The target is a HIT domain-containing protein.

Target sequence: MVFHLGMEFQLHPRLAAGGFELGQVDSCRVLLKNHASFPWILIVPEVADGIEDLHQLDERRYAEVVGLIRRVSLFVADYFRPEKLNVGCIGNMVRQMHIHVVGRNSDDPAWPSTVWAYEGKSAYAPEAIRVAAREALGLE

Starting nanobody, numbered sequentially: QVQLQESGGGLVQAGGSLRLSCVASGRTSSLITMVWFRQAPGKERKFVAAITPRIIVYAESVKGRFTISRDNAKNTVHLQMNSLKPEDTAVYYCHSRGRNLADAYWGKGTQVTVSS

A model of the two together, with the target as the first chain:
Amino acid sequence: MVFHLGMEFQLHPRLAAGGFELGQVDSCRVLLKNHASFPWILIVPEVADGIEDLHQLDERRYAEVVGLIRRVSLFVADYFRPEKLNVGCIGNMVRQMHIHVVGRNSDDPAWPSTVWAYEGKSAYAPEAIRVAAREALGLE
Amino acid sequence: QVQLQESGGGLVQAGGSLRLSCVASGRTSSLITMVWFRQAPGKERKFVAAITPRIIVYAESVKGRFTISRDNAKNTVHLQMNSLKPEDTAVYYCHSRGRNLADAYWGKGTQVTVSS
């Protein structure tokens, strides 16, 4: 049992509403964005209020989060075999720290632009991706 | 542009075995990860097993009893189902996606019925 003062981490409602929670690992929530045009995973580190950008993490936490970014990137590359990956932290609207890992293909609807503001929607069944990600990344 | 066709379903007694096959045709080079789902009457489709280039994953309810495998030369994925239980009764579907998640492909399904 880890003793952190009064912390019950809350995933920001806009992040929760935009995707499917795949699980958690290394005190990070991992979500699949509900957007069938892009293989798009979010990593949301469970951190204290006021820690919004990666540089605010101490060195050990920073290395841990970056390591998870690499592991998520490997999963996306394996499962989806995209032409490229885009990795970024934006946070202009939702300030809670979250990292995007997005598979990109030259025929995707936002190419060559970034996907951060793309407004398309489509639903899909995430169960296969959820189970594969949980196994590959050790999610709980 | 891709078609998936399942076969190998049937009626079997509890404890028995069946081997399902899913043959892909069309532009199959875009199919990276192959997945089996199943749907019992009146229930939602549930994940069974998946095979990617690097990993194989199973639903907890089938681990140790089911084995997924792939023959890329024949564009075929198999599901070997051993120690079958009545709760494995379902229509089994083969599923895959292209590089783009919007390109989802489903087979028509094959019925598996396990009698007690």
């Amino acid at each position: 049992m880890v003793f952190h003062l009064g912390m019950e981490f809350q995933l920001h409602p806009r992040l929760a509403a935009g995707g499917f929670e795949l699980g958690q690992v290394d005190s990070c929530r991992v979500l699949l964005k509900n957007h069938a045009s892009f293989p798009w995973i979010l990593i949301v580190p469970e951190v204290a209020d006021g820690i919004e950008d990666l540089h605010q993490l101490d060195e050990r936490r920073y290395a841990e989060v970056v390591g998870l970014i690499r592991r998520v990137s490997l999963f996306v590359a394996d499962y989806f075999r995209p032409e490229k990956l885009n990795v970024g932290c934006i946070g202009n609207m939702v300030r809670q720290m979250h990292i995007h890992v997005v598979g990109r293909n030259s025929d995707d609807p936002a190419w060559p632009s970034t996907v951060w503001a793309y407004e398309g929607k489509s639903a899909y069944a995430p169960e296969a991706i959820r189970v594969a990600a949980r196994e590959a990344l050790g999610l709980e | 542009q891709v078609q998936l066709q399942e076969s190998g379903g049937g009626l079997v007694q509890a404890g028995g075995s069946l081997r399902l096959s899913c043959v892909a045709s069309g532009r199959t080079s875009s199919l990276i990860t192959m997945v089996w789902f199943r749907q019992a009457p009146g229930k939602e489709r549930k994940f069974v097993a998946a095979i990617t280039p690097r990993i194989i994953v199973y639903a907890e309810s089938v681990k140790g009893r089911f084995t997924i495998s792939r023959d890329n030369a024949k564009n075929t994925v198999h599901l070997q189902m051993n120690s079958l239980k009545p709760e494995d009764t379902a229509v089994y579907y083969c599923h895959s996606r292209g590089r783009n998640l919007a390109d989802a492909y489903w087979g028509k399904g094959t019925q598996v019925t396990v009698s007690s």

All structures and binding changes here are computed predictions, with nothing measured in the lab.

## Variant 1: I32V, I55Y, A102R

Are I to V at position 32, I to Y at 55 and A to R at 102 expected to increase the binder's affinity?

Prediction: No; a large decrease is expected. In the starting design, I32 rests against target R81, I55 grazes the surface, and A102 forms a backbone hydrogen bond with target A36. The variant cannot be placed reliably, so the cause is unclear.

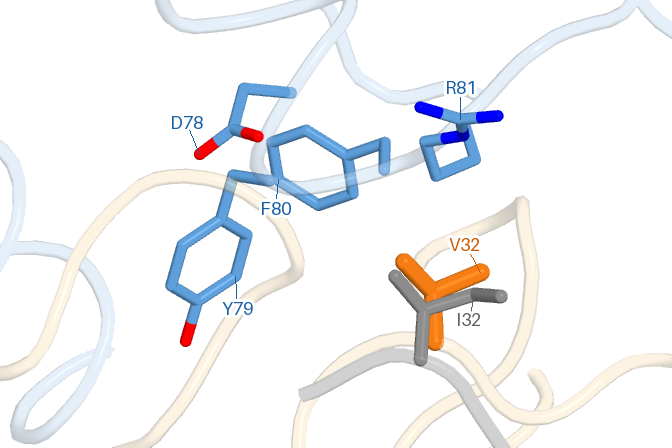
I to V at position 32, with the old side chain gray, the new one orange, and target D78, Y79, F80 and R81 blue. These views use one predicted model apiece and draw its polar contacts as dashes; the description keeps to bonds found in a majority of the models.

## Variant 2: I55Y

Does I to Y at position 55 alone make the modelled binding tighter or looser?

Prediction: Much looser, unfortunately. I55, in CDR2, only brushes target D78, A132 and A136. The larger tyrosine may not fit this arrangement, though there is no dependable pose to check.

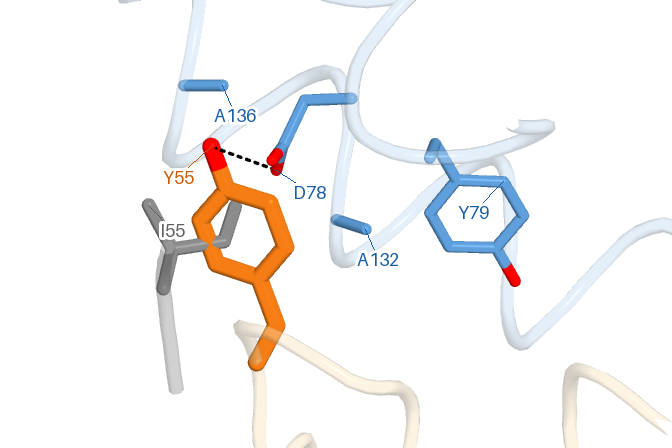
I to Y at position 55, with target D78, Y79, A132 and A136.

## Variant 3: T52R, I55K, V57W

Tighter or looser binding after T to R at position 52, I to K at 55 and V to W at 57?

Prediction: Far looser. In the current lead, T52 hydrogen bonds to target D78, and V57 sits against target V131, A132 and E135. Bulkier residues may crowd these helices, but their placement is uncertain.

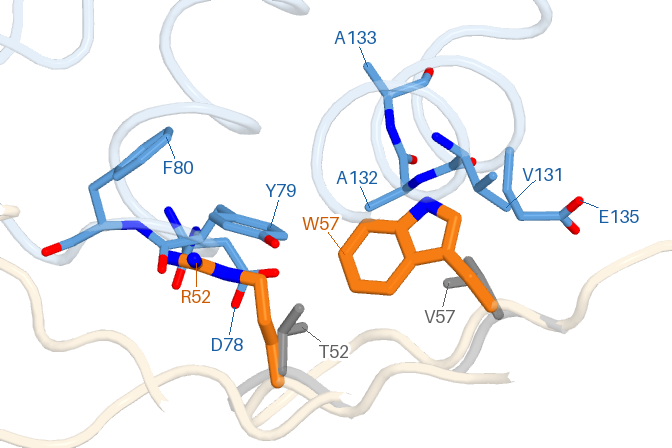
T to R at position 52 and V to W at 57, laid onto the earlier pose, with target D78, Y79, V131, A132 and E135.

## Variant 4: T52V, I55L, L101V

Is binding gained or reduced with T to V at position 52, I to L at 55 and L to V at 101?

Prediction: Greatly reduced, with no convincing pose. Valine lacks the hydroxyl that T52 offers target D78. It is also shorter than L101, which nestles among target A36, F38, P39, F80 and Y124. Either loss could matter.

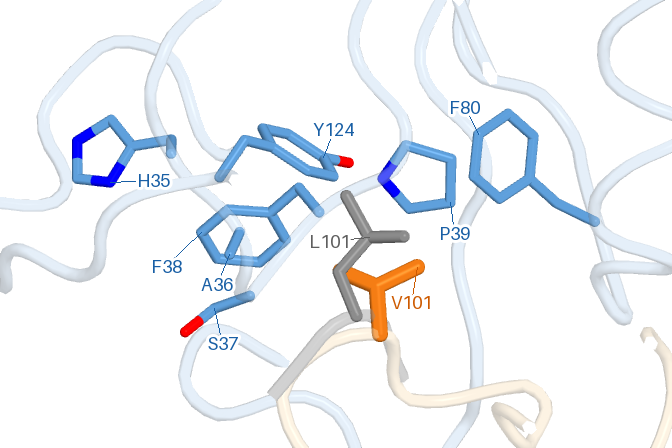
L to V at position 101, with target A36, F38, P39, F80 and Y124.

## Variant 5: R54H, V57I, N100Y

What is the verdict on R to H at position 54, V to I at 57 and N to Y at 100?

Prediction: Strongly detrimental. In the current lead, R54 lies against target D78 and hydrogen bonds to it through the backbone, while N100 touches target S37. No trustworthy complex emerges, and no one mutation can be blamed.

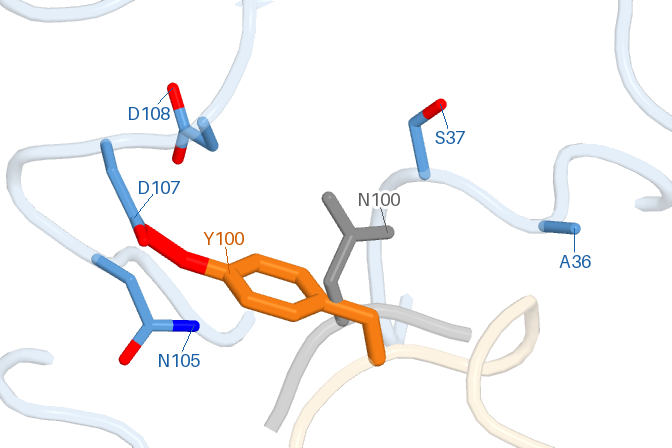
N to Y at position 100, with target S37, N105 and D107.

## Variant 6: V57I, R99V, N100H

With V to I at position 57, R to V at 99 and N to H at 100, does the variant bind less well than the current lead?

Prediction: Yes, far less well. R99, in CDR3, forms salt bridges with target E83 and D107, which valine cannot do. That is a plausible cause, although the new contacts are unresolved.

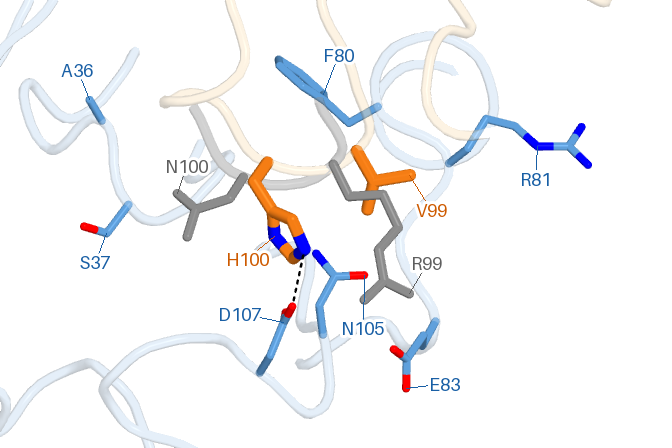
R to V at position 99 and N to H at 100, with target S37, E83, N105 and D107.

## Variant 7: L101I

Is L to I at position 101 expected to increase affinity?

Prediction: No; a decrease is expected. Isoleucine is just as hydrophobic but branches nearer the backbone, and the pose becomes uncertain. The pocket around target F38, P39, F80 and Y124 seems to care about shape.

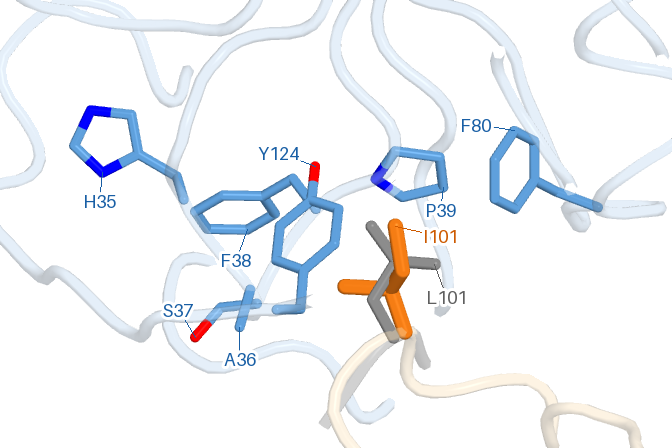
L to I at position 101, with target F38, P39, F80 and Y124.

## Variant 8: R97V

Does R to V at position 97 give a variant that binds more tightly or more loosely than the current lead?

Prediction: Much more tightly. R97, in CDR3, only skims target Y124 and A125, whereas V97 packs against target Y79 and F80. Binder I32 also gains contact with target F80, and binder N100 with target P39. A compact, nonpolar side chain probably suits this aromatic patch better than a long, charged one. This variant becomes the current lead.

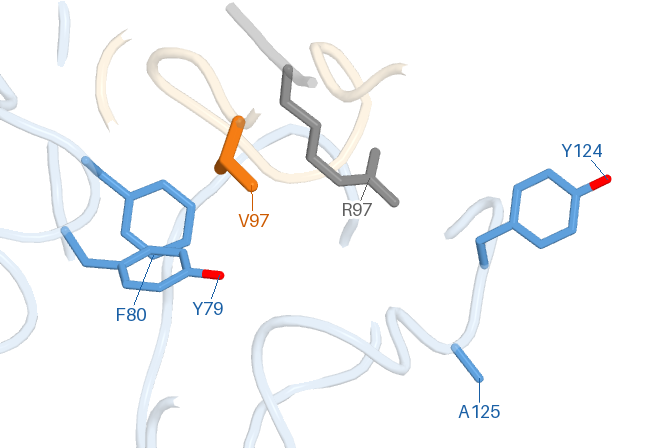
R to V at position 97, with target Y79, F80, Y124 and A125.

## Variant 9: I32L, R54N, R99M

Tighter or looser binding after I to L at position 32, R to N at 54 and R to M at 99?

Prediction: Far looser, with no settled pose. Methionine keeps much of R99's length but lacks the charge that pairs with target E83. Altered packing on target D78, F80 and R81 could also contribute.

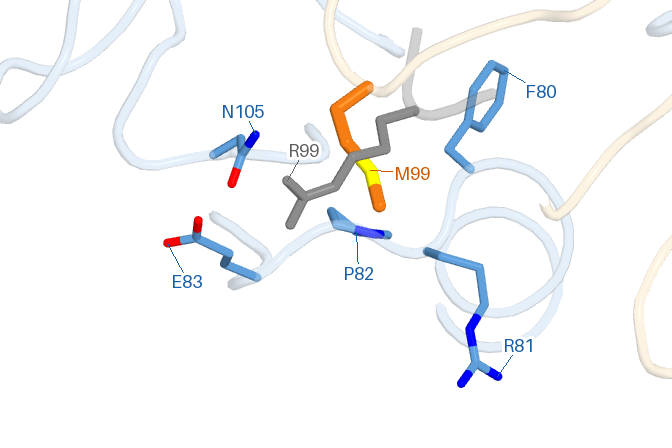
R to M at position 99, with target E83 and N105.

## Variant 10: I32R, I55F, R99N

Is binding gained or reduced with I to R at position 32, I to F at 55 and R to N at 99?

Prediction: Sharply reduced. Asparagine gives up the salt bridge to target E83, and R32 may bring a like charge near target R81. Without a reliable structure, both explanations are tentative.

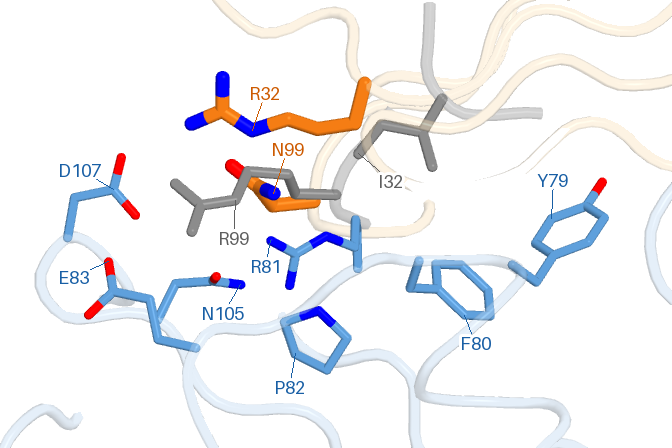
R to N at position 99 and I to R at 32, with target F80, R81, E83 and N105.

## Variant 11: T33I, P53Y, R99S

What is the verdict on T to I at position 33, P to Y at 53 and R to S at 99?

Prediction: Strongly detrimental. The mutations remove T33's hydroxyl, which bonds to the backbone of target Y79, along with R99's charge and the proline resting on target D78 and R81. No clear binding mode remains to show which matters most.

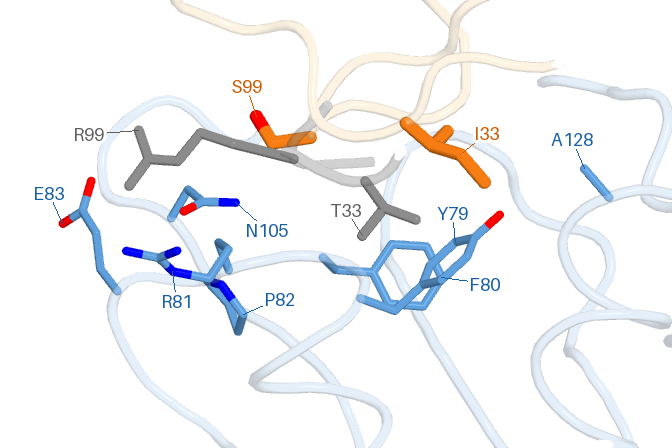
R to S at position 99 and T to I at 33, with target Y79, E83 and N105.

## Variant 12: T33E, I55Y, H95Y

With T to E at position 33, I to Y at 55 and H to Y at 95, does the variant bind less well than the current lead?

Prediction: No, it binds far better. Where T33 reaches target Y79, E33 hydrogen bonds to both Y79 and Y124. Y55 turns a marginal contact into broad packing across target F75, D78, Y79, A132 and A136. H95 hardly meets the target, but Y95 hydrogen bonds to the backbone of target A125.

The pose shifts: framework F37 moves from target A128 to A125, and binder T52 loses its hydrogen bond to target D78. Since Y55 alone fares badly in the starting design, its fit probably depends on the other mutations. All three join V97 in the current lead.

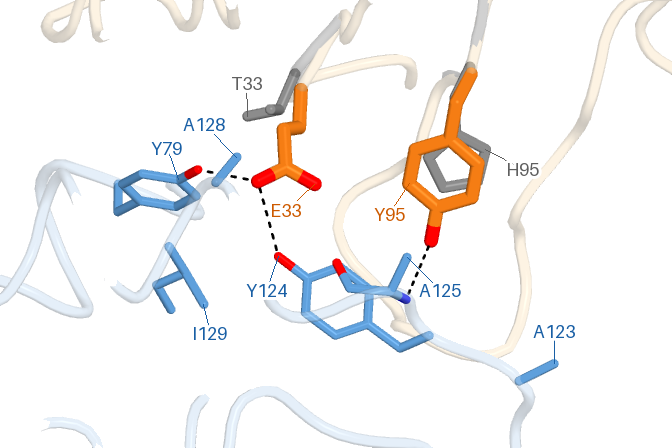
T to E at position 33 and H to Y at 95, with the old binder laid onto the new pose beside target Y79, Y124, A125 and A128.

## Variant 13: S30N, Y55R, V97I

Are S to N at position 30, Y to R at 55 and V to I at 97 expected to increase affinity?

Prediction: No; a decrease is expected. R55 trades tyrosine's broad packing for a salt bridge with target D78, and E33 loses hold of target Y124. I97 keeps valine's contact with target Y124, while N30 scarcely reaches the target. The salt bridge apparently does not repay the losses.

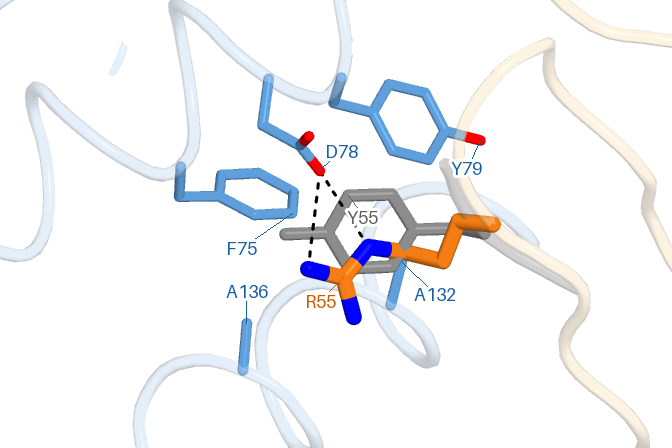
Y to R at position 55, with target F75, D78, Y79, A132 and A136.

## Variant 14: Y55M, Y95F, A102L

Do Y to M at position 55, Y to F at 95 and A to L at 102 tighten or loosen binding relative to the current lead?

Prediction: They loosen it greatly, leaving the pose in doubt. Methionine lacks Y55's broad ring, and phenylalanine lacks the hydroxyl that Y95 offers target A125. Both are suspects, though enlarging the lightly engaged A102 could also hurt.

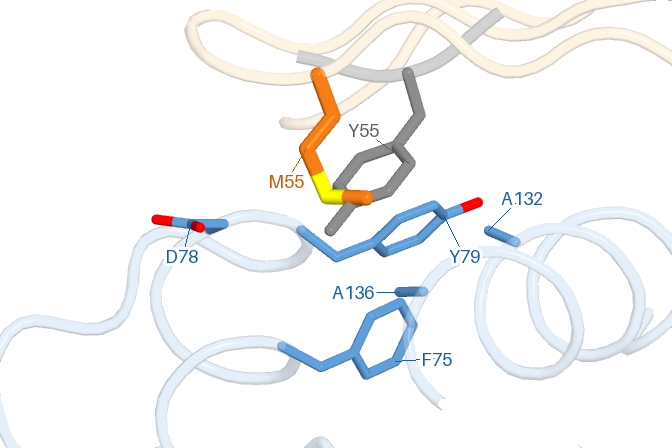
Y to M at position 55, with target F75, D78, Y79, A132 and A136.

## Variant 15: Y55Q, V57K, L101W

Tighter or looser binding after Y to Q at position 55, V to K at 57 and L to W at 101?

Prediction: Far looser, with no credible placement. Glutamine removes the ring, lysine puts a charge where V57 meets target V131 and A132, and tryptophan may overfill L101's pocket.

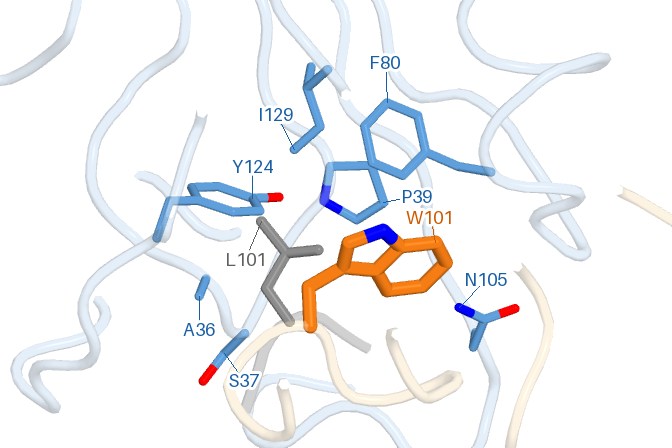
L to W at position 101, with target S37, P39, F80 and Y124.

## Variant 16: Y95H

Is binding gained or reduced with Y to H at position 95?

Prediction: Greatly reduced. The shorter histidine only grazes target A125, losing the hydrogen bond, and binder Y55 loses contact with target A136. This single reversal shows that Y95 matters in the current lead, probably because its hydroxyl reaches the target backbone.

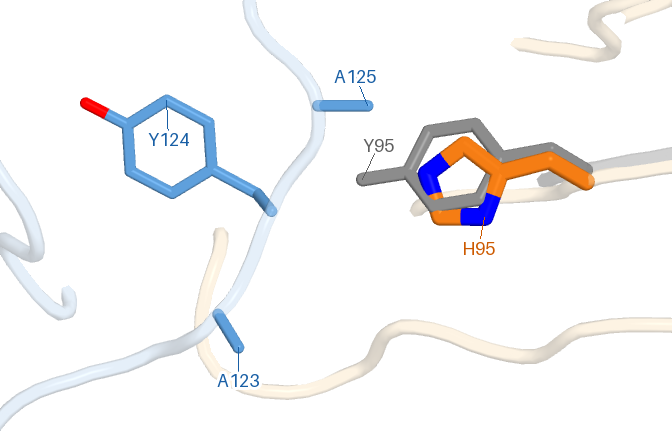
Y to H at position 95, with target A123, Y124 and A125.

## What this target wants

The best design is variant 12, predicted to bind far better than the start. It carries T to E at position 33, I to Y at 55, H to Y at 95 and R to V at 97.

Final sequence: QVQLQESGGGLVQAGGSLRLSCVASGRTSSLIEMVWFRQAPGKERKFVAAITPRYIVYAESVKGRFTISRDNAKNTVHLQMNSLKPEDTAVYYCYSVGRNLADAYWGKGTQVTVSS

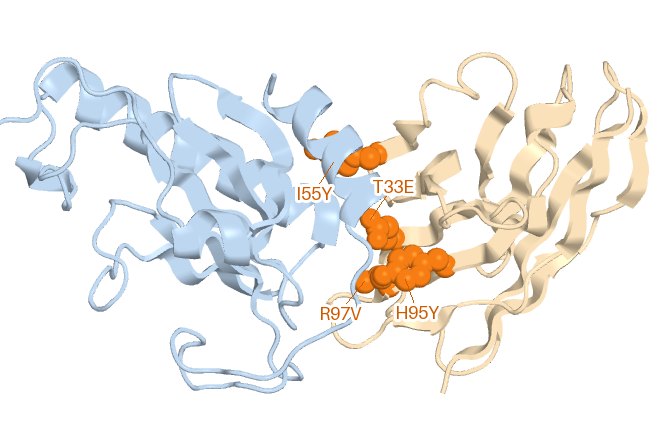
The final complex, with the target pale blue, the binder pale orange and the mutated side chains as orange spheres.

The predictions favor well-fitted nonpolar side chains: leucine at binder position 101 among target F38, P39, F80 and Y124, valine at 97 by the same aromatic patch, and valine at 57 against target V131 and A132. They also favor tyrosine at 95, bonding to the backbone of target A125. Glutamate at 33 and tyrosine at 55 work alongside it, though neither shows a benefit in isolation. Arginine at 99, facing target E83 and D107, looks worth keeping: every variant replacing it fares far worse, albeit always with other mutations.

The predictions disfavor arginine at 97, a reshaped side chain at 101, histidine at 95 in the final setting, and tyrosine at 55 introduced on its own.